Scientist: How does a nanobody grip a site made mostly of loops, where exposed backbone lies among hydrophobic side chains and a few charges? The target is a bacterial DUF2958 domain-containing protein.

Target sequence: MKLLTAADRRALPALYAQESRGYDAVAYVKFFDPCGAATWYITEFDGDDILFGLCDLGFGEPELGYVNLSELQAVRGPLGLGVERDLYWTPRALRECAVSGVLR

Starting nanobody, numbered sequentially: QVQLQESGGGLVQAGGSLRLSCAASGSTSGINAMGWYRQAPGKEREQVAGISSGGFTDYADSVKGRFTISRDNDTVYLQMNSLKPEDTAVYYCAAVVPISSRTNDYILYWGQGTQVTVSS

Colleague: It has to cover the greasy surface while replacing the hydrogen bonds that water supplies. Every structure and binding verdict here comes from computation, not measurement. Each variant is compared with the reference, the best design so far.

Scientist: Take p.Phe56Arg in the binder's CDR2, where the ring packs against target Met1, Glu84 and Leu87.

Colleague: It ranks worse. Arginine keeps the first two contacts but forms no salt bridge, so confining a long, charged chain may bring little return.

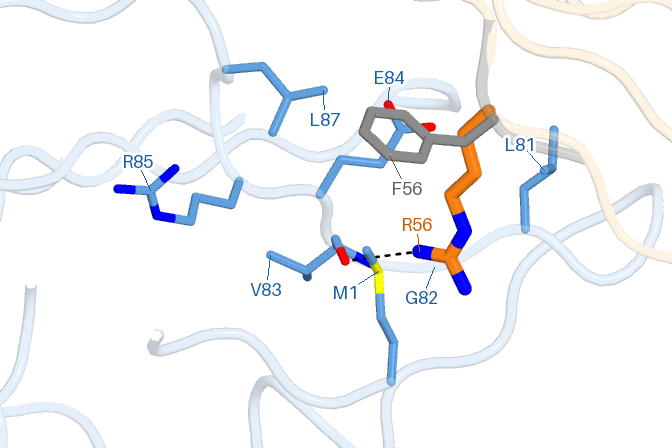
p.Phe56Arg near target Met1, Glu84 and Leu87, with the old side chain gray, the new one orange and target residues blue. Here and below, any dashes link polar atoms that lie close in one sampled model; the description keeps to bonds found in a majority of the models.

Scientist: What about p.Phe56Tyr, with p.Leu108Lys in CDR3, where leucine grazes target Pro78?

Colleague: Predicted affinity is far lower, with no reliable binding pose. Both mutations add polarity, but their effects cannot be separated.

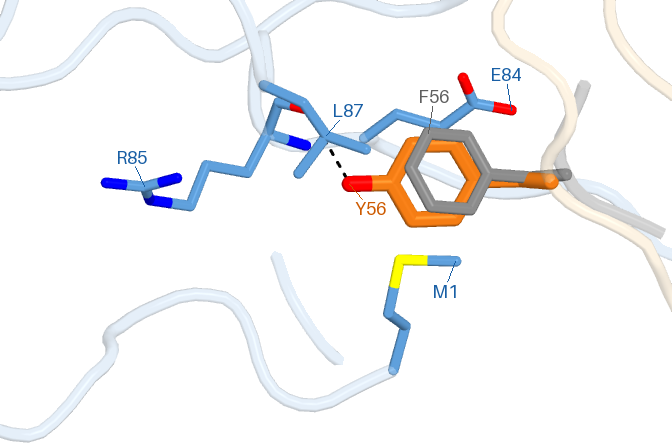
p.Phe56Tyr near target Met1, Glu84 and Leu87.

Scientist: In CDR3, Pro98 rests on target Cys35 and Gly36, and Arg102 on target Phe59. What do p.Pro98Phe and p.Arg102Ala do?

Colleague: The modelled interface deteriorates. The new ring lies against target Gly36 and Ala37, alanine hardly reaches target Phe59, and binder Ser100 loses its hydrogen bond. The loop may sit differently.

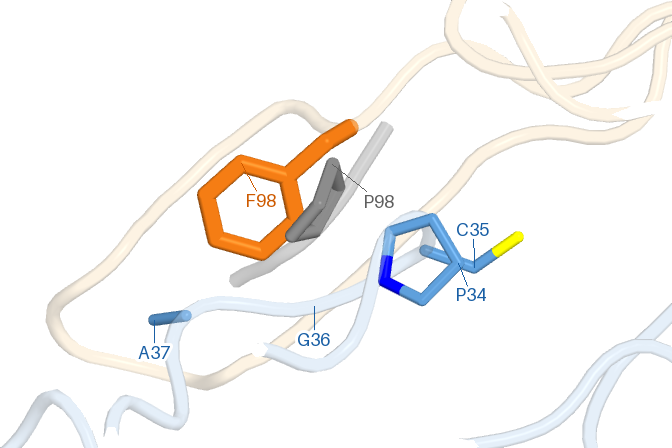
p.Pro98Phe near target Cys35, Gly36 and Ala37.

Scientist: And p.Asp58Asn with p.Thr103Gly? The CDR2 aspartate meets target Gly80; the CDR3 threonine has no lasting partner.

Colleague: This pair comes out behind in the prediction, although asparagine adds a hydrogen bond to the target's Leu79 backbone. The contacts don't explain it.

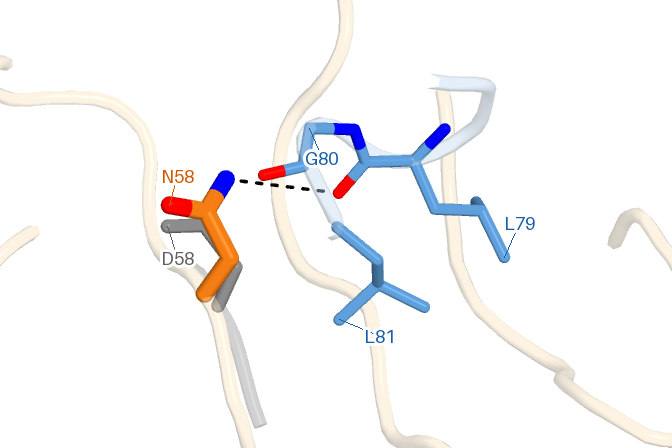
p.Asp58Asn near target Leu79 and Gly80.

Scientist: How about p.Ile51Tyr and p.Ser101His? Isoleucine brushes target Leu81, and serine skims target Leu57 and Phe59.

Colleague: That is a poorer predicted binder. Both rings remain marginal. Binder Ser52 gains target Leu81, but binder Ser100 and Arg102 lose their hold on target Gly58 and Phe59, suggesting a displaced CDR3.

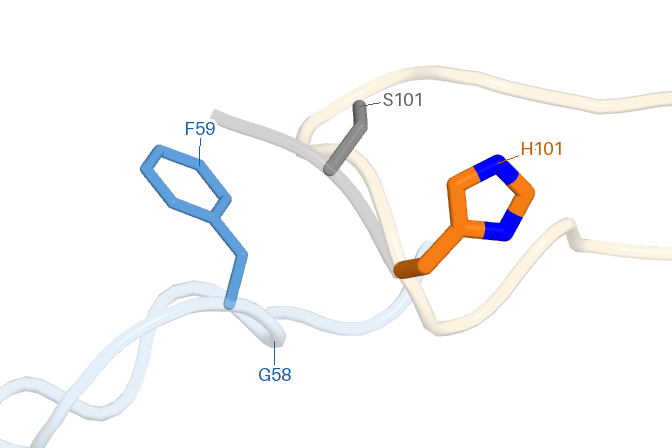
p.Ser101His near target Gly58 and Phe59.

Scientist: Binder Ser52 packs against target Pro34 and hydrogen-bonds to target Glu84. What happens with p.Ser52Lys?

Colleague: It ranks far worse, and no convincing complex emerges. Despite the nearby acid, this position probably has room only for a short side chain.

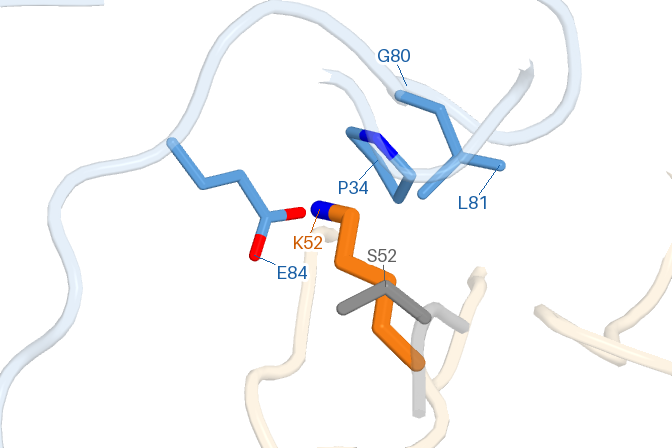
p.Ser52Lys near target Pro34 and Glu84.

Scientist: Consider p.Ala33Tyr, p.Ser52Ile, p.Thr57Phe and p.Ser100Gln. Besides Ser52's contacts, alanine grazes target Cys35, Leu79 and Leu81, threonine grazes target Leu81, and Ser100 bonds to the target's Gly58 backbone.

Colleague: The modelled interface deteriorates sharply, leaving the pose uncertain. All four add bulk, so crowding is plausible.

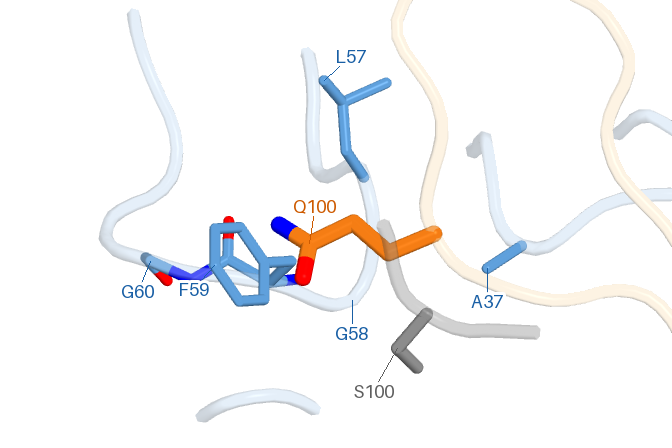
p.Ser100Gln, overlaid on the reference pose, near target Gly58 and Phe59.

Scientist: What of p.Ala33Val in CDR1 with p.Ser101Gly, both at lightly touching positions?

Colleague: Predicted affinity is lower. Valine packs against target Pro34, Cys35, Leu79 and Leu81, while glycine skims target Phe59. However, binder Val96, Ser100 and Arg102 each lose a contact, perhaps outweighing the gain.

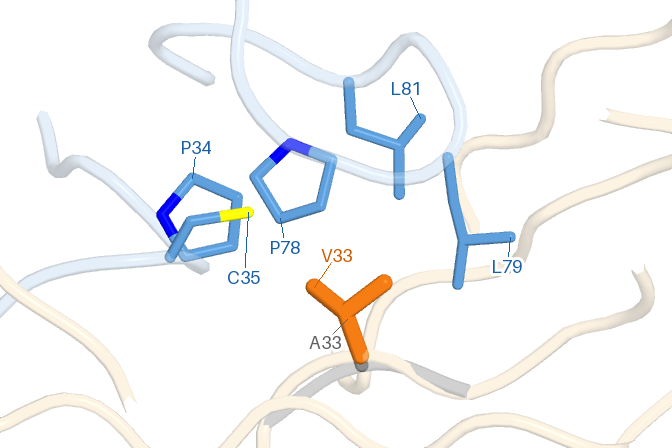
p.Ala33Val near target Pro34, Cys35, Leu79 and Leu81.

Scientist: Now p.Gly50Gln, p.Phe56His, p.Ser100Arg and p.Asn104Tyr. Phe56 and Ser100 we know; glycine brushes target Leu79 and Leu81, and asparagine hydrogen-bonds to target Asp33 and the Ala37 and Ala38 backbone.

Colleague: They come out far behind in the prediction, without a credible pose. Losing asparagine's bonding network could contribute, though nothing isolates it.

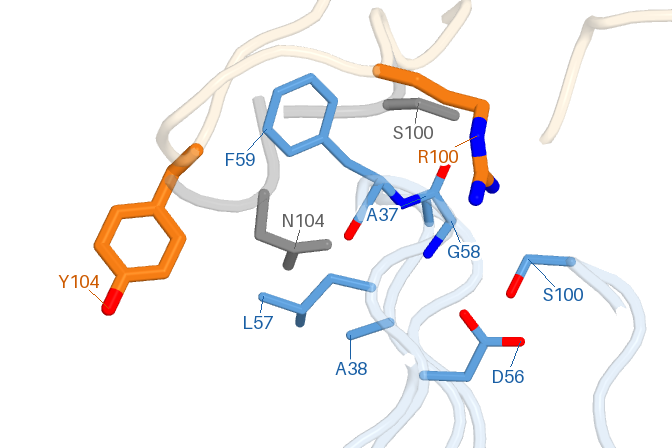
p.Asn104Tyr and p.Ser100Arg, overlaid on the reference pose, near target Ala37, Ala38 and Gly58.

Scientist: And p.Asp58Ile alone, where the aspartate meets target Gly80?

Colleague: It is a much poorer predicted binder. Isoleucine and binder Ser52 both gain target Leu81, while binder Phe56 and Arg102 lose packing. The branched hydrophobe may shift the whole nanobody.

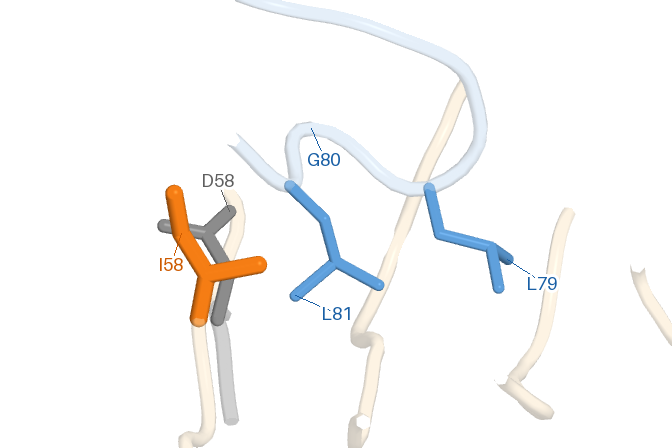
p.Asp58Ile near target Gly80 and Leu81.

Scientist: Suppose p.Ala33Val, p.Asp58Asn and p.Ser101Gly come together with p.Pro98Leu, replacing the proline on target Cys35 and Gly36?

Colleague: That ranks far worse, with no dependable pose. Three of these appeared in lower-ranking variants, so their costs may accumulate.

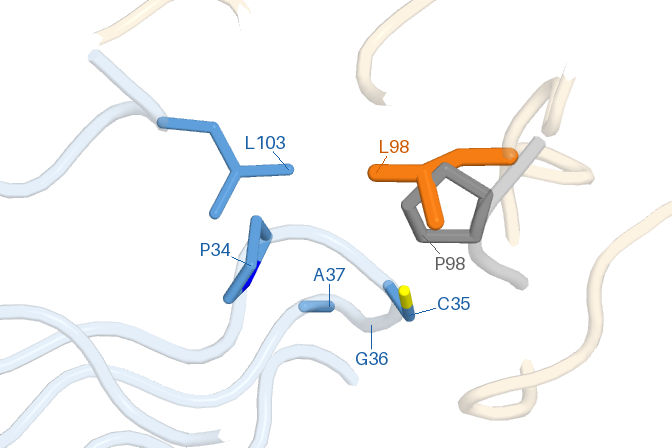
p.Pro98Leu near target Cys35 and Gly36.

Scientist: What does p.Phe56Gly do, removing the ring from target Met1, Glu84 and Leu87?

Colleague: The modelled interface improves, and this becomes the reference. Glycine merely brushes target Leu81 and Glu84, so the ring's packing is dispensable. Less bulk or a freer backbone may let CDR2 settle.

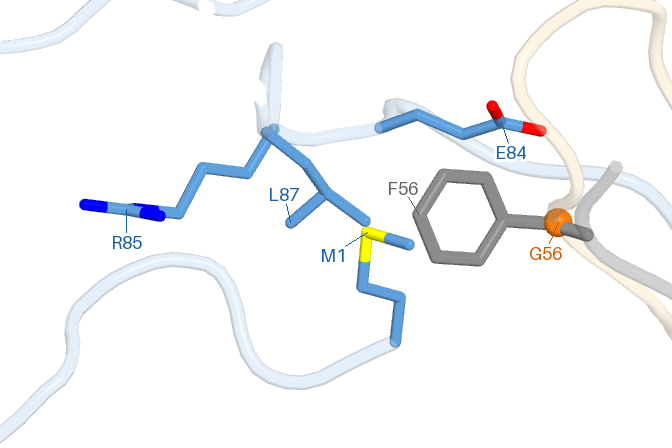
p.Phe56Gly near target Met1, Glu84 and Leu87.

Scientist: Take p.Asn32Arg, p.Gly54Ser, p.Arg102Tyr and p.Thr103Ser. In this reference, asparagine grazes target Pro34, glycine grazes target Glu84, arginine lies on target Phe59, and threonine has no steady partner.

Colleague: Predicted affinity is higher, so all four are carried forward. Binder Arg32 hydrogen-bonds to the target's Gly36 backbone; binder Ser54 bonds to target Glu84 and packs against target Phe32. The CDR3 replacements touch only lightly. Binder Asp58 gains target Leu81, while binder Pro98 loses its packing. The new hydrogen bonds may explain the gain, but credit belongs to the set.

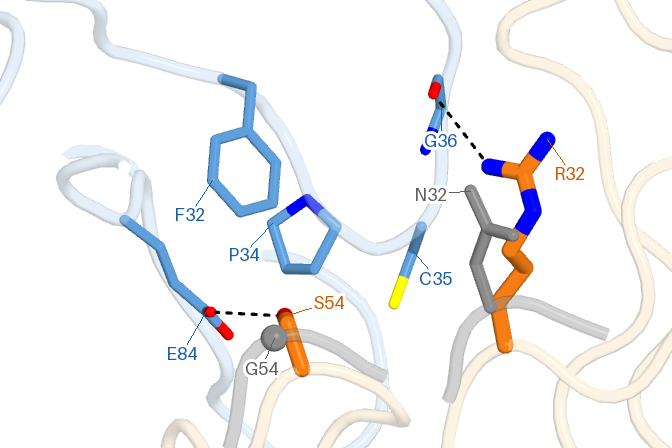
p.Gly54Ser and p.Asn32Arg near target Phe32, Gly36 and Glu84.

Scientist: How do p.Gly35Met, p.Asp58Tyr, p.Val96Trp and p.Ser103Tyr fare? Glycine brushes target Leu79, aspartate meets target Gly80 and Leu81, valine packs against target Cys35, Pro78 and Leu79, and serine skims target Gly36 and Ala37.

Colleague: The modelled interface deteriorates badly, and placement becomes unreliable. Four larger side chains probably overfill the available space.

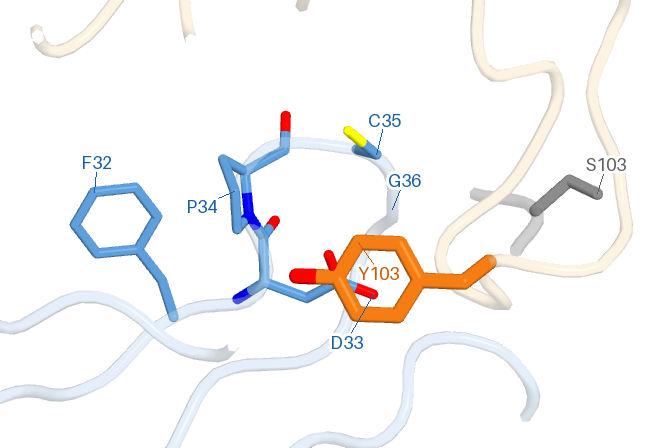
p.Ser103Tyr, overlaid on the reference pose, near target Asp33 and Gly36.

Scientist: And p.Arg32Thr, p.Ser52Arg, p.Ser101Phe and p.Asn104Trp? Arg32 bonds to target Gly36, Ser52 to target Glu84, and Asn104 now to the target's Ala37 and Leu57 backbone; Ser101 grazes target Ala37.

Colleague: The result is a far poorer predicted binder with no trustworthy pose. Replacing three hydrogen-bonding residues together is a likely cause.

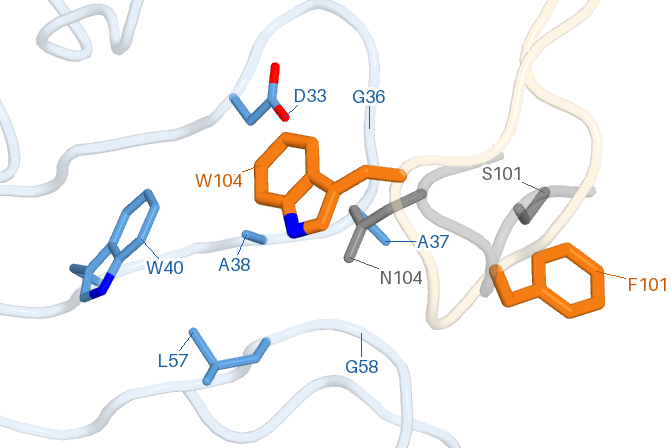
p.Asn104Trp and p.Ser101Phe, overlaid on the reference pose, near target Ala37 and Leu57.

Scientist: What about p.Gly50Asp with p.Ser52Tyr, replacing the glycine beside target Leu79 and Leu81 and the serine on target Pro34 and Glu84?

Colleague: Predicted affinity is much lower, and the pose is unresolved. A charge beside leucines could be costly, as could a ring in serine's place.

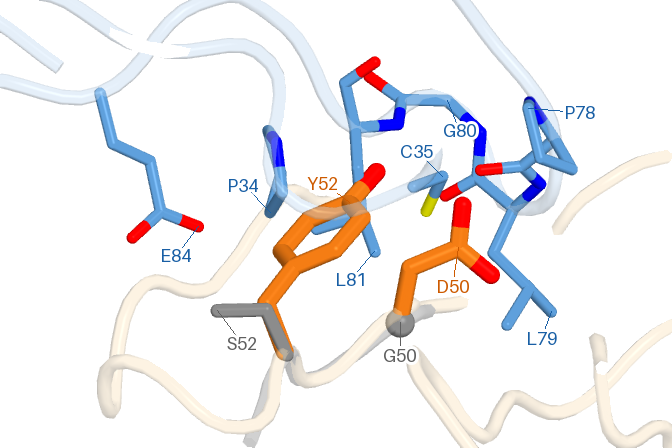
p.Ser52Tyr and p.Gly50Asp, overlaid on the reference pose, near target Leu79, Leu81 and Glu84.

Scientist: Then p.Ser103Gly and p.Asn104Arg? Serine skims target Gly36 and Ala37, and asparagine holds the target's Ala37 and Leu57 backbone.

Colleague: The variant ranks worse. Arginine forms a salt bridge with target Asp33, glycine brushes more of the target, and binder Tyr102 packs against target Gly58. These may not repay the lost backbone bonds.

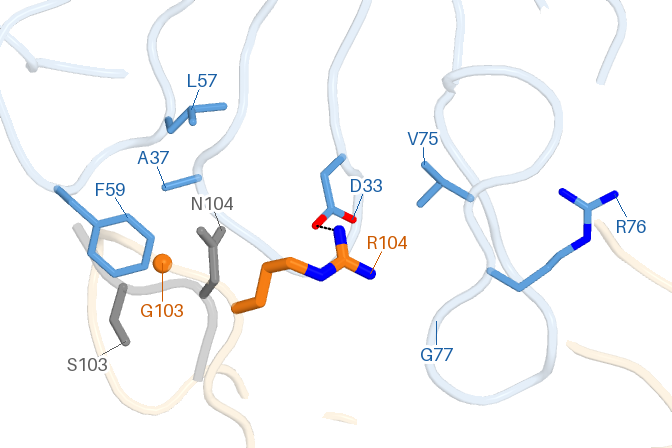
p.Asn104Arg and p.Ser103Gly near target Asp33, Ala37 and Leu57.

Scientist: And p.Ser53Arg with p.Pro98Glu? The CDR2 serine has no steady contact, and proline now only grazes target Cys35.

Colleague: This comes out ahead in the prediction and becomes the reference. Neither new residue holds the target, but binder Arg32 gains a hydrogen bond to the target's Cys35 backbone and packs against Cys35 and Gly36 there. The benefit may be indirect, through repositioning that arginine.

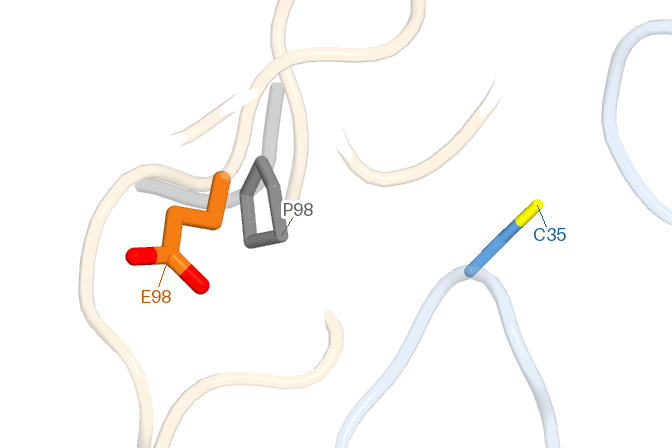
p.Pro98Glu near target Cys35.

Scientist: Which design is best overall?

Colleague: That one, a far better predicted binder than the start, with a confidently modelled interface. It carries p.Asn32Arg, p.Ser53Arg, p.Gly54Ser, p.Phe56Gly, p.Pro98Glu, p.Arg102Tyr and p.Thr103Ser.

Final sequence: QVQLQESGGGLVQAGGSLRLSCAASGSTSGIRAMGWYRQAPGKEREQVAGISRSGGTDYADSVKGRFTISRDNDTVYLQMNSLKPEDTAVYYCAAVVEISSYSNDYILYWGQGTQVTVSS

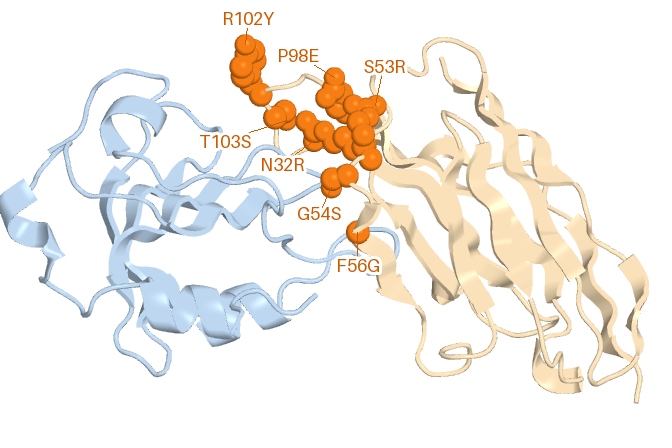
The final complex, with the target pale blue, the binder pale orange and side chains differing from the start as orange spheres.

Scientist: So what does this target want?

Colleague: The predictions favor hydrogen bonds to its exposed backbone, surrounded by modest packing. The binder's framework Tyr37 and Gln47 bond to and pack against target Leu79. Binder Arg32 reaches the target's Cys35 backbone, and the compact amide of binder Asn104 bonds to target Ala37, Ala38 and Leu57. Small hydroxyls at binder positions 52 and 54 share target Glu84. Binder Val96 and Tyr106 cover target Pro78, while binder Asp58 lies against target Gly80 and Leu81. Glycine is preferred at binder position 56.

The predictions argue against a long side chain at binder position 52 or isoleucine at 58. Less certainly, since those mutations come in groups, they discourage enlarging binder positions 33 and 50 or replacing Asn104. An added contact or salt bridge is no guarantee when existing bonds are given up.